# Shaping an antibody interface on a DUF736 domain

The surface covered by this antibody is a patch of β-strands and adjoining loops on a DUF736 domain-containing protein from Hyphomonadaceae, where small side chains lie among acidic and basic ones. Nothing here was measured: every structure and every effect on binding is a computed prediction.

Target sequence: MANALGYVSETKTGFEGALAMMNLSAAIRIEKNADKAEEAQPDYRIFAGETATEIGGGWMRKAKSSGREYVSLTLADPQIGPRRIYANLAPVKGKKGRHVILWNPKD

Starting antibody Fv: VH: EVQLVQSGAEVKKPGESLRISCKGSGYIFTRSPSTWVRQMPGKGLEWMGRIIPYNSDANYSPSFQGHVTISADKSISTAYLQWSSLKASDTAMYYCARMERVGDTVKSYWGQGTLVTVSS VL: DIQMTQSPSSLSASVGDRVTITCRASQSIIIVVNWYQQKPGKAPKLLIYANNNLASGVPSRFSGSGSGTDFTLTISSLQPEDFATYYCQQIYDASNRTFGQGTKVEIK

The two are predicted to dock like this:
């Protein structure tokens, strides 16, 4: 089952694109966190609507089975909904620098 | 109150360099994208590019890549649009713009525009 | 590279009319659209952001709808102050946030 919540393209400092969920469409910017000082802080900060409104964070992870690095996202904002949304960035095959935002239904 | 104030009108010749500015006030300059939009006389709006001042990350429309430079100086809350060599076809009105959250919605803010005239 | 084509390029309508402006994207992936109003000699003003959200201070007679490749700005009851040119803009592609060519609305 396709669990795409949106698409982004790489930028020099992260990723930009859009969320397109059944009840929510929004521009999204995933920006490297240059101010990270502690491991618990996110590696990326996530902003919506072409504004400074922060809607989540991202963390660089390694897949246990393959060792591949990927970005894990948590989206948490009242306008998204009452529950946190978890997702991962995955490369789009044949599209250089483009990533799909894949819903990860684990809580 | 959020305000964007642009530098004044310019009259230039082809081949000359130019930098125009957009000074912001009344908001946190560093996190919101600063956008440049061109409007040629009697024509529609054209997206030129944007910069995120926090990390100096600039993106450009393919039509303007290599022809203009977008930059920002965080210490004075100012974004810039720059040409190293103007063309007559650069004659246009240039707007800077930003969007900010206002309550639970969004508002756009635009500079007053900078008219650039490039002629022999 | 996403092109946005507006229709009509111009229209005339009476006060009180329902006005509909359409914007079509050249690709049918995920498109997120803003709508702007521009009056002569003035900077543009955001009306609708992210397809269907009303911007701050914008009257509720303005609304946005659409998905896929077809997007619509609606003015439910045209007012004299709505004489302007309207632009759509796709904001999905970070590298080229293209505007439509504009639709001029004239009040009869």
């Amino acid at each position: 089952m396709a669990n795409a919540l949106g698409y982004v393209s790489e930028t020099k400092t992260g990723f930009e694109g859009a969320l397109a969920m059944m009840n929510l469409s929004a521009a999204i910017r995933i920006e490297k966190n240059a101010d990270k000082a502690e491991e618990a802080q996110p590696d990326y900060r996530i902003f919506a609507g072409e504004t400074a409104t922060e809607i989540g964070g991202g963390w660089m992870r390694k897949a246990k089975s393959s060792g591949r690095e990927y970005v894990s996202l948590t989206l948490a904002d009242p306008q998204i909904g009452p529950r946190r949304i978890y997702a991962n960035l995955a490369p789009v095959k044949g599209k250089k620098g483009r990533h799909v935002i894949l819903w990860n239904p684990k809580d | 109150e959020v305000q964007l104030v642009q530098s004044g009108a310019e009259v230039k010749k082809p081949g000359e360099s130019l930098r125009i500015s957009c000074k912001g006030s009344g908001y946190i300059f560093t996190r919101s994208p600063s956008t440049w939009v061109r409007q040629m006389p009697g024509k529609g709006l054209e997206w030129m590019g944007r910069i995120i001042p926090y990390n100096s990350d600039a993106n450009y429309s393919p039509s303007f890549q290599g022809h203009v430079t977008i930059s920002a100086d965080k210490s004075i809350s100012t974004a810039y649009l720059q040409w190293s060599s103007l063309k007559a076809s650069d004659t246009a009105m240039y707007y800077c713009a930003r969007m900010e959250r206002v309550g639970d919605t969004v508002k756009s803010y635009w500079g007053q525009g900078t008219l650039v005239t490039v002629s022999s | 590279d996403i092109q946005m084509t507006q229709s009509p390029s111009s229209l005339s309508a009476s006060v009180g009319d329902r006005v509909t402006i359409t914007c079509r994207a050249s690709q049918s992936i995920i498109i997120v659209v803003n709508w702007y109003q521009q009056k002569p000699g003035k900077a543009p003003k955001l009306l609708i952001y992210a397809n269907n959200n009303l911007a701050s201070g914008v009257p509720s007679r303005f609304s946005g709808s659409g998905s896929g490749t077809d997007f619509t700005l609606t003015i439910s009851s045209l007012q004299p102050e709505d004489f302007a040119t309207y632009y759509c803009q796709q904001i999905y592609d970070a590298s080229n946030r293209t505007f439509g060519q504009g639709t001029k609305v004239e009040i009869k």

Antibody residues are marked HC (heavy chain) or LC (light chain) and numbered sequentially along each chain; unmarked residues belong to the target. A script chose the substitutions, and each mutant was built on, and compared with, the best design so far.

## The heavy-chain loops and the charged patch

HC R31N with HC P33K, both in CDR-H1, was predicted to be severely damaging. HC R31 had formed salt bridges with E31 and D35 and lain against F47, while HC P33 touched E50. The mutant could not be placed reliably. A short, neutral asparagine cannot replace those charge pairs, although the lysine may share the blame.

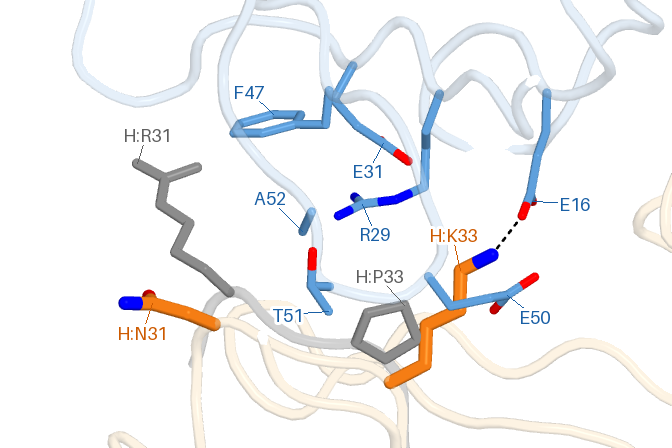
HC R31N and HC P33K near E31, F47 and E50, with old side chains gray, new ones orange and target residues blue. These views use one predicted model apiece and draw its polar contacts as dashes; some don't hold up in repeat predictions, and the text doesn't count them.

With HC R50Y in CDR-H2 and LC I30K in CDR-L1, the modelled interface deteriorated sharply. The arginine had paired with E16, and the isoleucine had rested on Y7 and A20. No dependable binding geometry emerged, perhaps because one substitution removed a complementary charge while the other put a charge on a nonpolar spot.

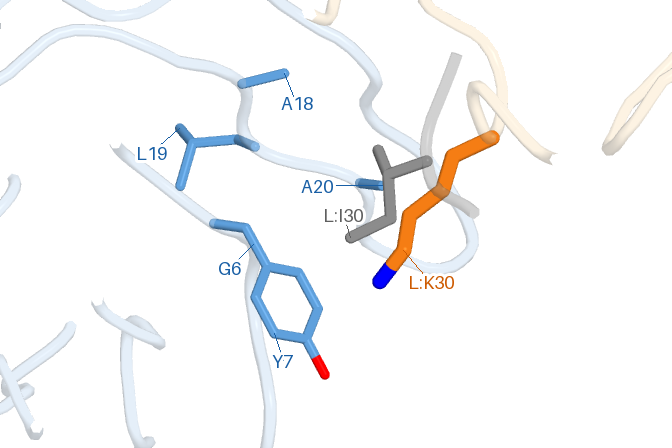
LC I30K near Y7 and A20, with the mutant overlaid on the earlier design's pose.

Predicted affinity also fell steeply for HC S32Q with HC Y54K. The CDR-H1 serine had grazed T51 and A52, and the CDR-H2 tyrosine had lain against A34 and D35, hydrogen bonding to the latter. Although lysine might seem a natural partner for D35, the mutant's placement was too uncertain to reveal any contacts.

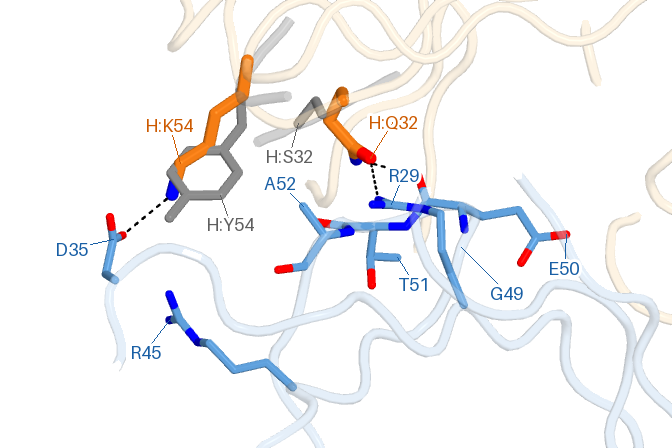
HC Y54K and HC S32Q near D35, T51 and A52.

The modelled interface improved when HC P33Y was combined with the CDR-H3 substitutions HC T105G and HC V106E. Where proline had touched only E50, tyrosine lay against E16, R29 and E50 and hydrogen bonded to E16. Its backbone, which unlike proline's has an amide hydrogen, also bonded to the backbone of E50. HC G105 brushed Q79, and HC E106 kept the valine's contact with T51. Position 33 changed most visibly, but its contribution was not isolated. All three substitutions were carried forward.

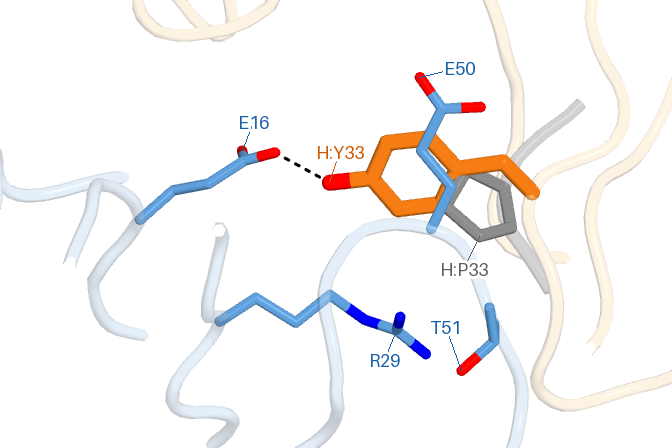
HC P33Y beside E16, R29, E50 and T51.

## Around T51, S25 and R98

HC E106N with the framework substitution LC Y49W caused a large decrease in predicted affinity. The shorter asparagine scarcely reached T51, and tryptophan touched Q79 without the tyrosine's hydrogen bond. HC S32 also lost its bond to the A52 backbone. Reduced reach or added bulk could have been responsible.

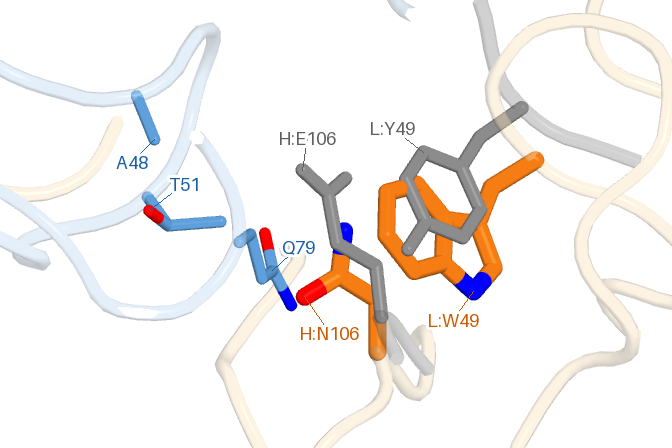
HC E106N and LC Y49W near T51 and Q79.

HC Y54S with LC N53T in CDR-L2 was predicted to be tolerated. Serine gave up the hydrogen bond to D35 and only skimmed E31, while threonine lost the asparagine's bond to the S25 backbone. Neither bond appeared essential, though new contacts, including HC S32 against T51 and A52, may have compensated.

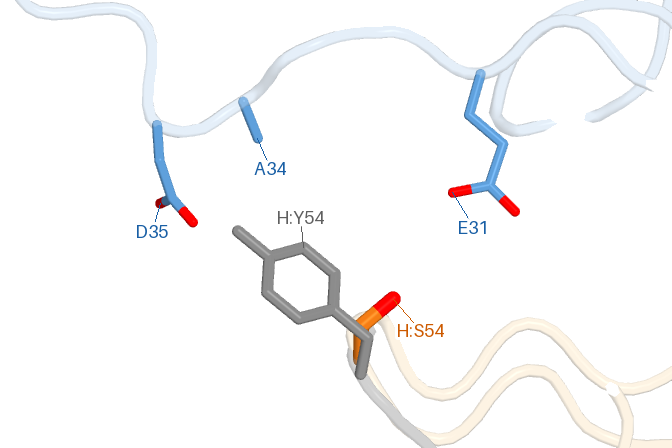
HC Y54S near E31, A34 and D35.

Predicted affinity decreased with LC N51Y in CDR-L2 plus LC I91L and LC Y92F in CDR-L3. Leucine met E50 more fully than isoleucine had. However, LC Y51 and LC F92 still touched S25 and R98, respectively, without their predecessors' hydrogen bonds. Contact alone may be a poor replacement for polar pairing at these sites.

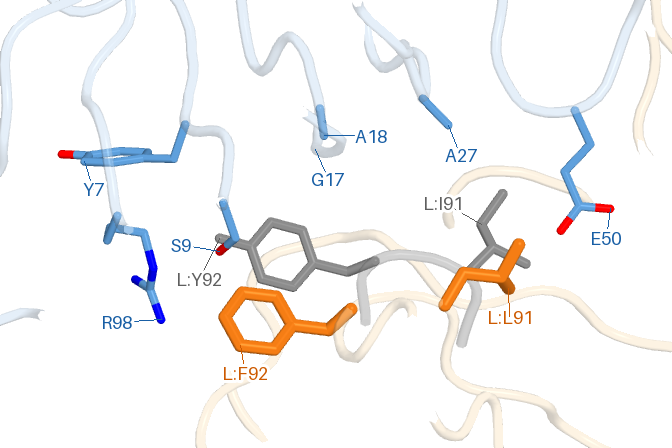
LC Y92F and LC I91L near A27, E50 and R98.

The pairing of HC E106L and LC Y92V was predicted to be highly damaging. Glutamate had lain against T51, and tyrosine had both touched and hydrogen bonded to R98. Neither replacement has a polar side chain, but without a credible model of the complex, the cause remained unresolved.

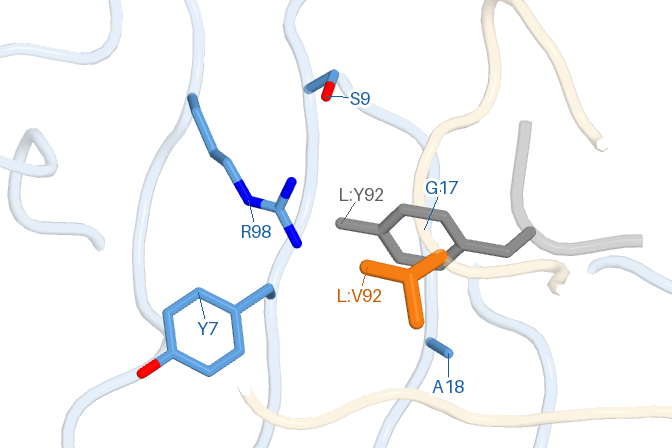
LC Y92V near S9, A18 and R98.

For HC S32N with LC N51S, the modelled interface deteriorated markedly. HC N32 pressed against T51 and A52 but lacked the serine's bond to the A52 backbone, and LC S51 no longer reached S25. Both positions may be sensitive to size, with one side chain now too large and the other too short.

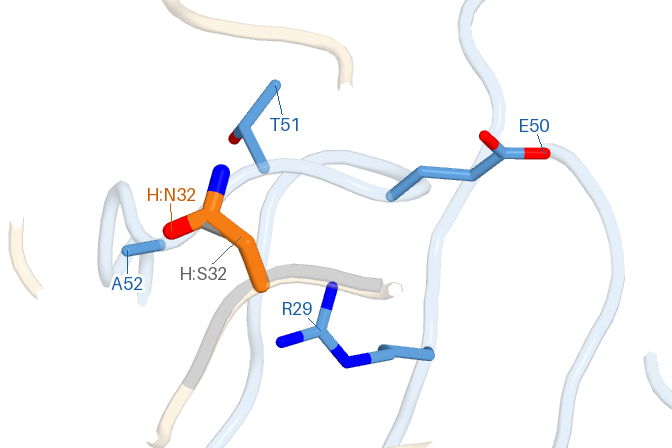
HC S32N near E50, T51 and A52.

## The rim and center of the site

HC F29S in CDR-H1 with LC I29E in CDR-L1 produced a large increase in predicted affinity. Neither original residue had made a lasting contact with the target. The serine just reached A52, while the glutamate formed a salt bridge with K95, in a target loop. HC I52 settled against R29 and HC M99 against T51, although HC S32 lost its bond to A52. The new charge pair is a plausible explanation, but removing the phenylalanine may also have adjusted CDR-H1. Both substitutions were kept in the best design so far.

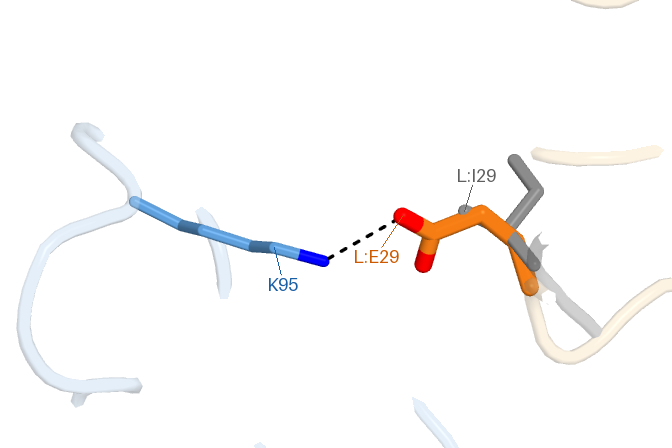
LC I29E beside K95.

HC I52S with LC Y49F left predicted affinity essentially unchanged. The CDR-H2 serine lost the isoleucine's contact with R29, and phenylalanine lost the tyrosine's faint touch on Q79. New salt bridges, from HC R50 to E50 and HC R101 to D77, may have offset these losses.

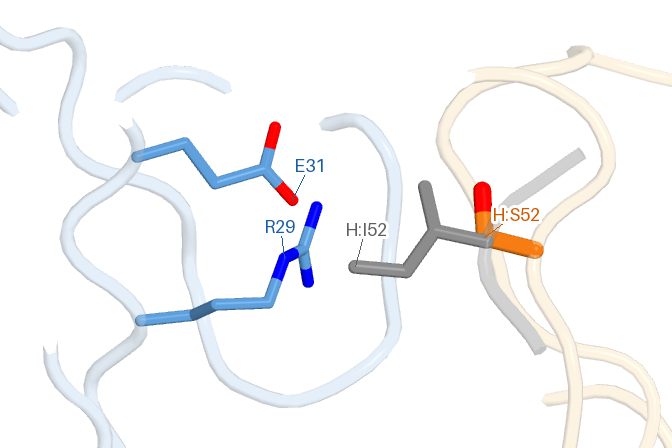
HC I52S near R29 and E31.

HC E106A with LC Y92V was predicted to be damaging. Alanine hardly reached T51, and valine touched A18 instead of hydrogen bonding to R98. The bond from LC N51 to S25 vanished too. LC E29 gained a salt bridge with R98, which evidently did not make up the difference.

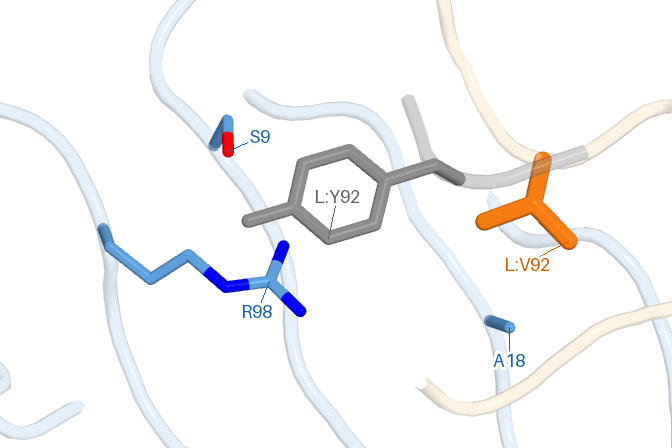
LC Y92V beside S9, A18 and R98.

The modelled interface held steady with HC Y33S and HC Y54M. Serine relinquished the tyrosine's contacts with E16 and R29 but retained the backbone hydrogen bond to E50, which HC T35 now also engaged. Methionine made no bond to D35. At this stage neither ring appeared necessary, suggesting that the backbone at HC position 33 mattered more than its side chain.

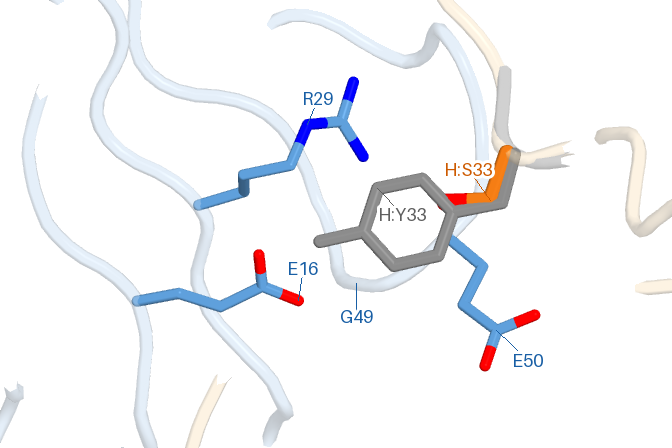
HC Y33S near E16, R29 and E50.

Predicted affinity dropped greatly with HC R101K in CDR-H3, LC I31G in CDR-L1 and LC A94I in CDR-L3. Lysine rested on T53, which arginine had only grazed; glycine lost a faint contact with A18; and isoleucine touched E16, as alanine had. These small changes do not explain the outcome well. The salt bridge between LC E29 and K95 also disappeared, possibly because the glycine loosened that loop.

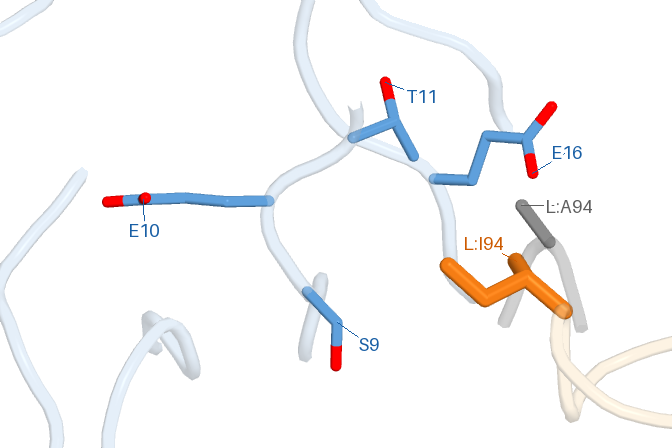
LC A94I near S9, T11 and E16.

## Around T13, E16 and E50

HC D57Q in CDR-H2 with HC M99K in CDR-H3 made little difference to predicted affinity. Glutamine stayed against T13 without the aspartate's hydrogen bond. Lysine lost the methionine's contact with T51 but formed a salt bridge with E50, while the bridge from HC R31 to E31 disappeared. Gains and losses may have cancelled.

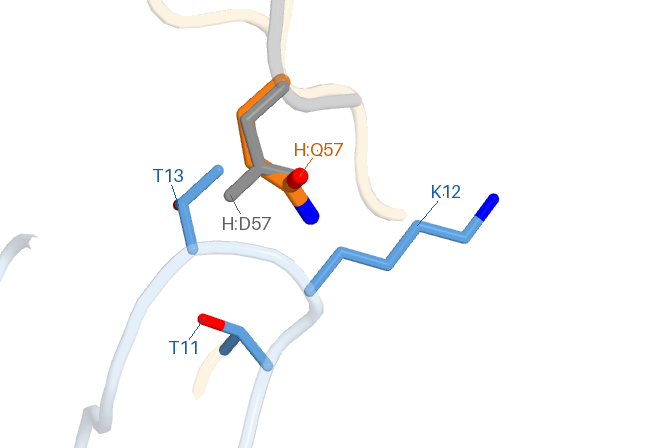
HC D57Q near T11, K12 and T13.

Together, HC Y33W, HC R50H and HC I52S were predicted to be strongly damaging. Tryptophan kept the backbone bond to E50 but left E16, histidine exchanged the E16 salt bridge for a hydrogen bond to E50, and serine withdrew from R29. Because HC I52S and smaller residues at HC position 33 had been tolerated in other mutants, suspicion fell on the lost arginine or the bulky tryptophan.

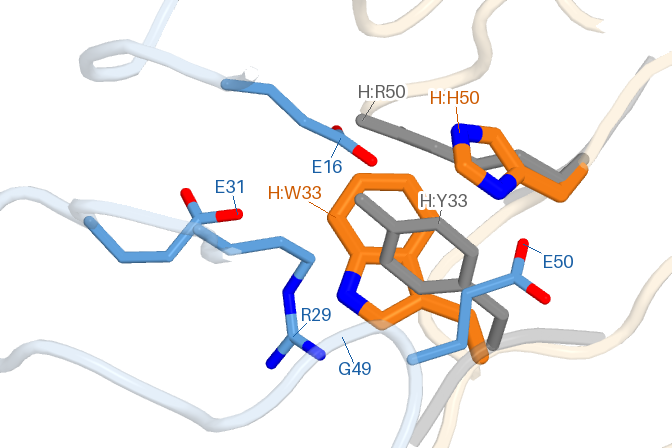
HC Y33W and HC R50H near E16, R29 and E50.

HC Y33F with LC Y49M was predicted to be tolerated. Phenylalanine preserved the ring contacts with E16, R29 and E50 and the backbone bond, losing the hydrogen bond to E16. Methionine gave up only a marginal contact with Q79. Neither tyrosine hydroxyl seemed to be required.

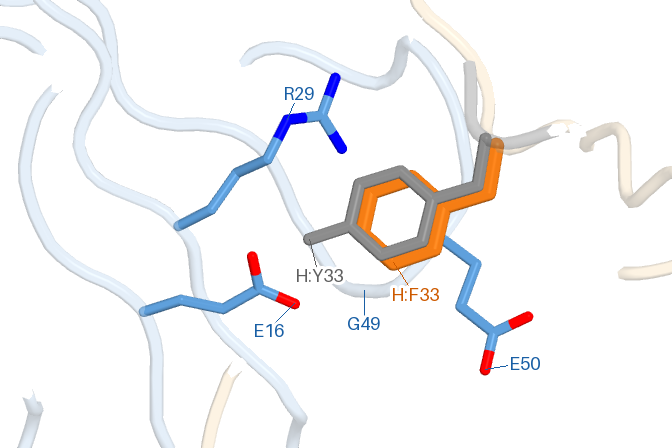
HC Y33F against E16, R29 and E50.

The modelled interface deteriorated substantially with HC Y54R, HC R101Q and the CDR-L3 substitution LC D93A. HC R54 turned the hydrogen bond with D35 into a salt bridge, and HC Q101 remained loosely near T51 and T53. Alanine lost the aspartate's hydrogen bond and contact with S9, and HC R31 parted from E31. Whichever change was responsible, an added charge pair did not ensure a better design.

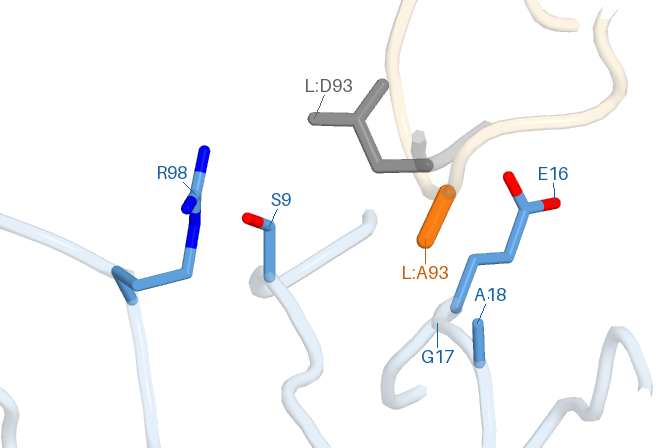
LC D93A near S9, E16 and R98.

## The assembled interface

The best design overall carried HC F29S, HC P33Y, HC T105G, HC V106E and LC I29E. Its interface was modelled with confidence, and its predicted affinity was far higher than that of the starting antibody.

Final design: VH: EVQLVQSGAEVKKPGESLRISCKGSGYISTRSYSTWVRQMPGKGLEWMGRIIPYNSDANYSPSFQGHVTISADKSISTAYLQWSSLKASDTAMYYCARMERVGDGEKSYWGQGTLVTVSS VL: DIQMTQSPSSLSASVGDRVTITCRASQSEIIVVNWYQQKPGKAPKLLIYANNNLASGVPSRFSGSGSGTDFTLTISSLQPEDFATYYCQQIYDASNRTFGQGTKVEIK

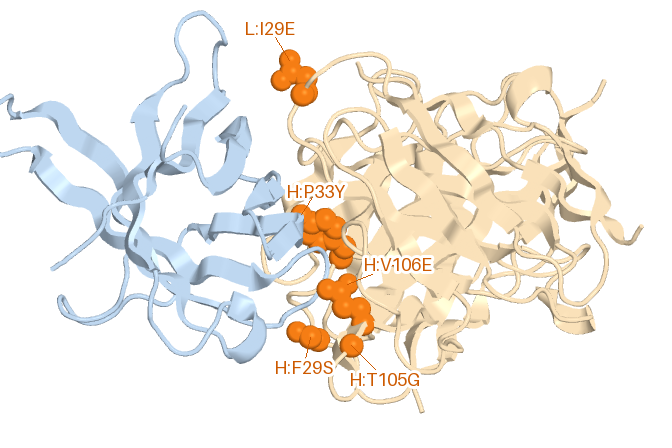
The final complex, with the target pale blue, the antibody pale orange and side chains that differ from the start as orange spheres.

## What the target wants from a binder

Because substitutions always came in groups, the preferences of individual positions are inferences. The predictions favor matched charges: HC R31 facing E31 and D35, HC R50 and LC R97 facing E16, with LC R97 also reaching E50, and an acidic LC E29 facing K95.

They also favor polar side chains with suitable reach: LC Y92 at R98, LC D93 at S9, LC N51 at S25 and HC E106 at T51. HC position 33 appears to need a backbone able to bond with E50, and accepted tyrosine, phenylalanine or serine. Small HC S32 suits the space beside T51, while nonpolar LC I30 and LC V32 cover Y7 and the strand from S25 to A27.

There was more freedom at HC positions 52, 54, 57 and 99 and LC positions 49 and 53. The predictions argue for avoiding the loss of the charged and polar partners above, enlargement of HC S32, and tryptophan at HC position 33 or LC position 49. Basic residues at HC position 54 and replacements of HC R101 also deserve caution, since they appeared only in mutants with much lower predicted affinity.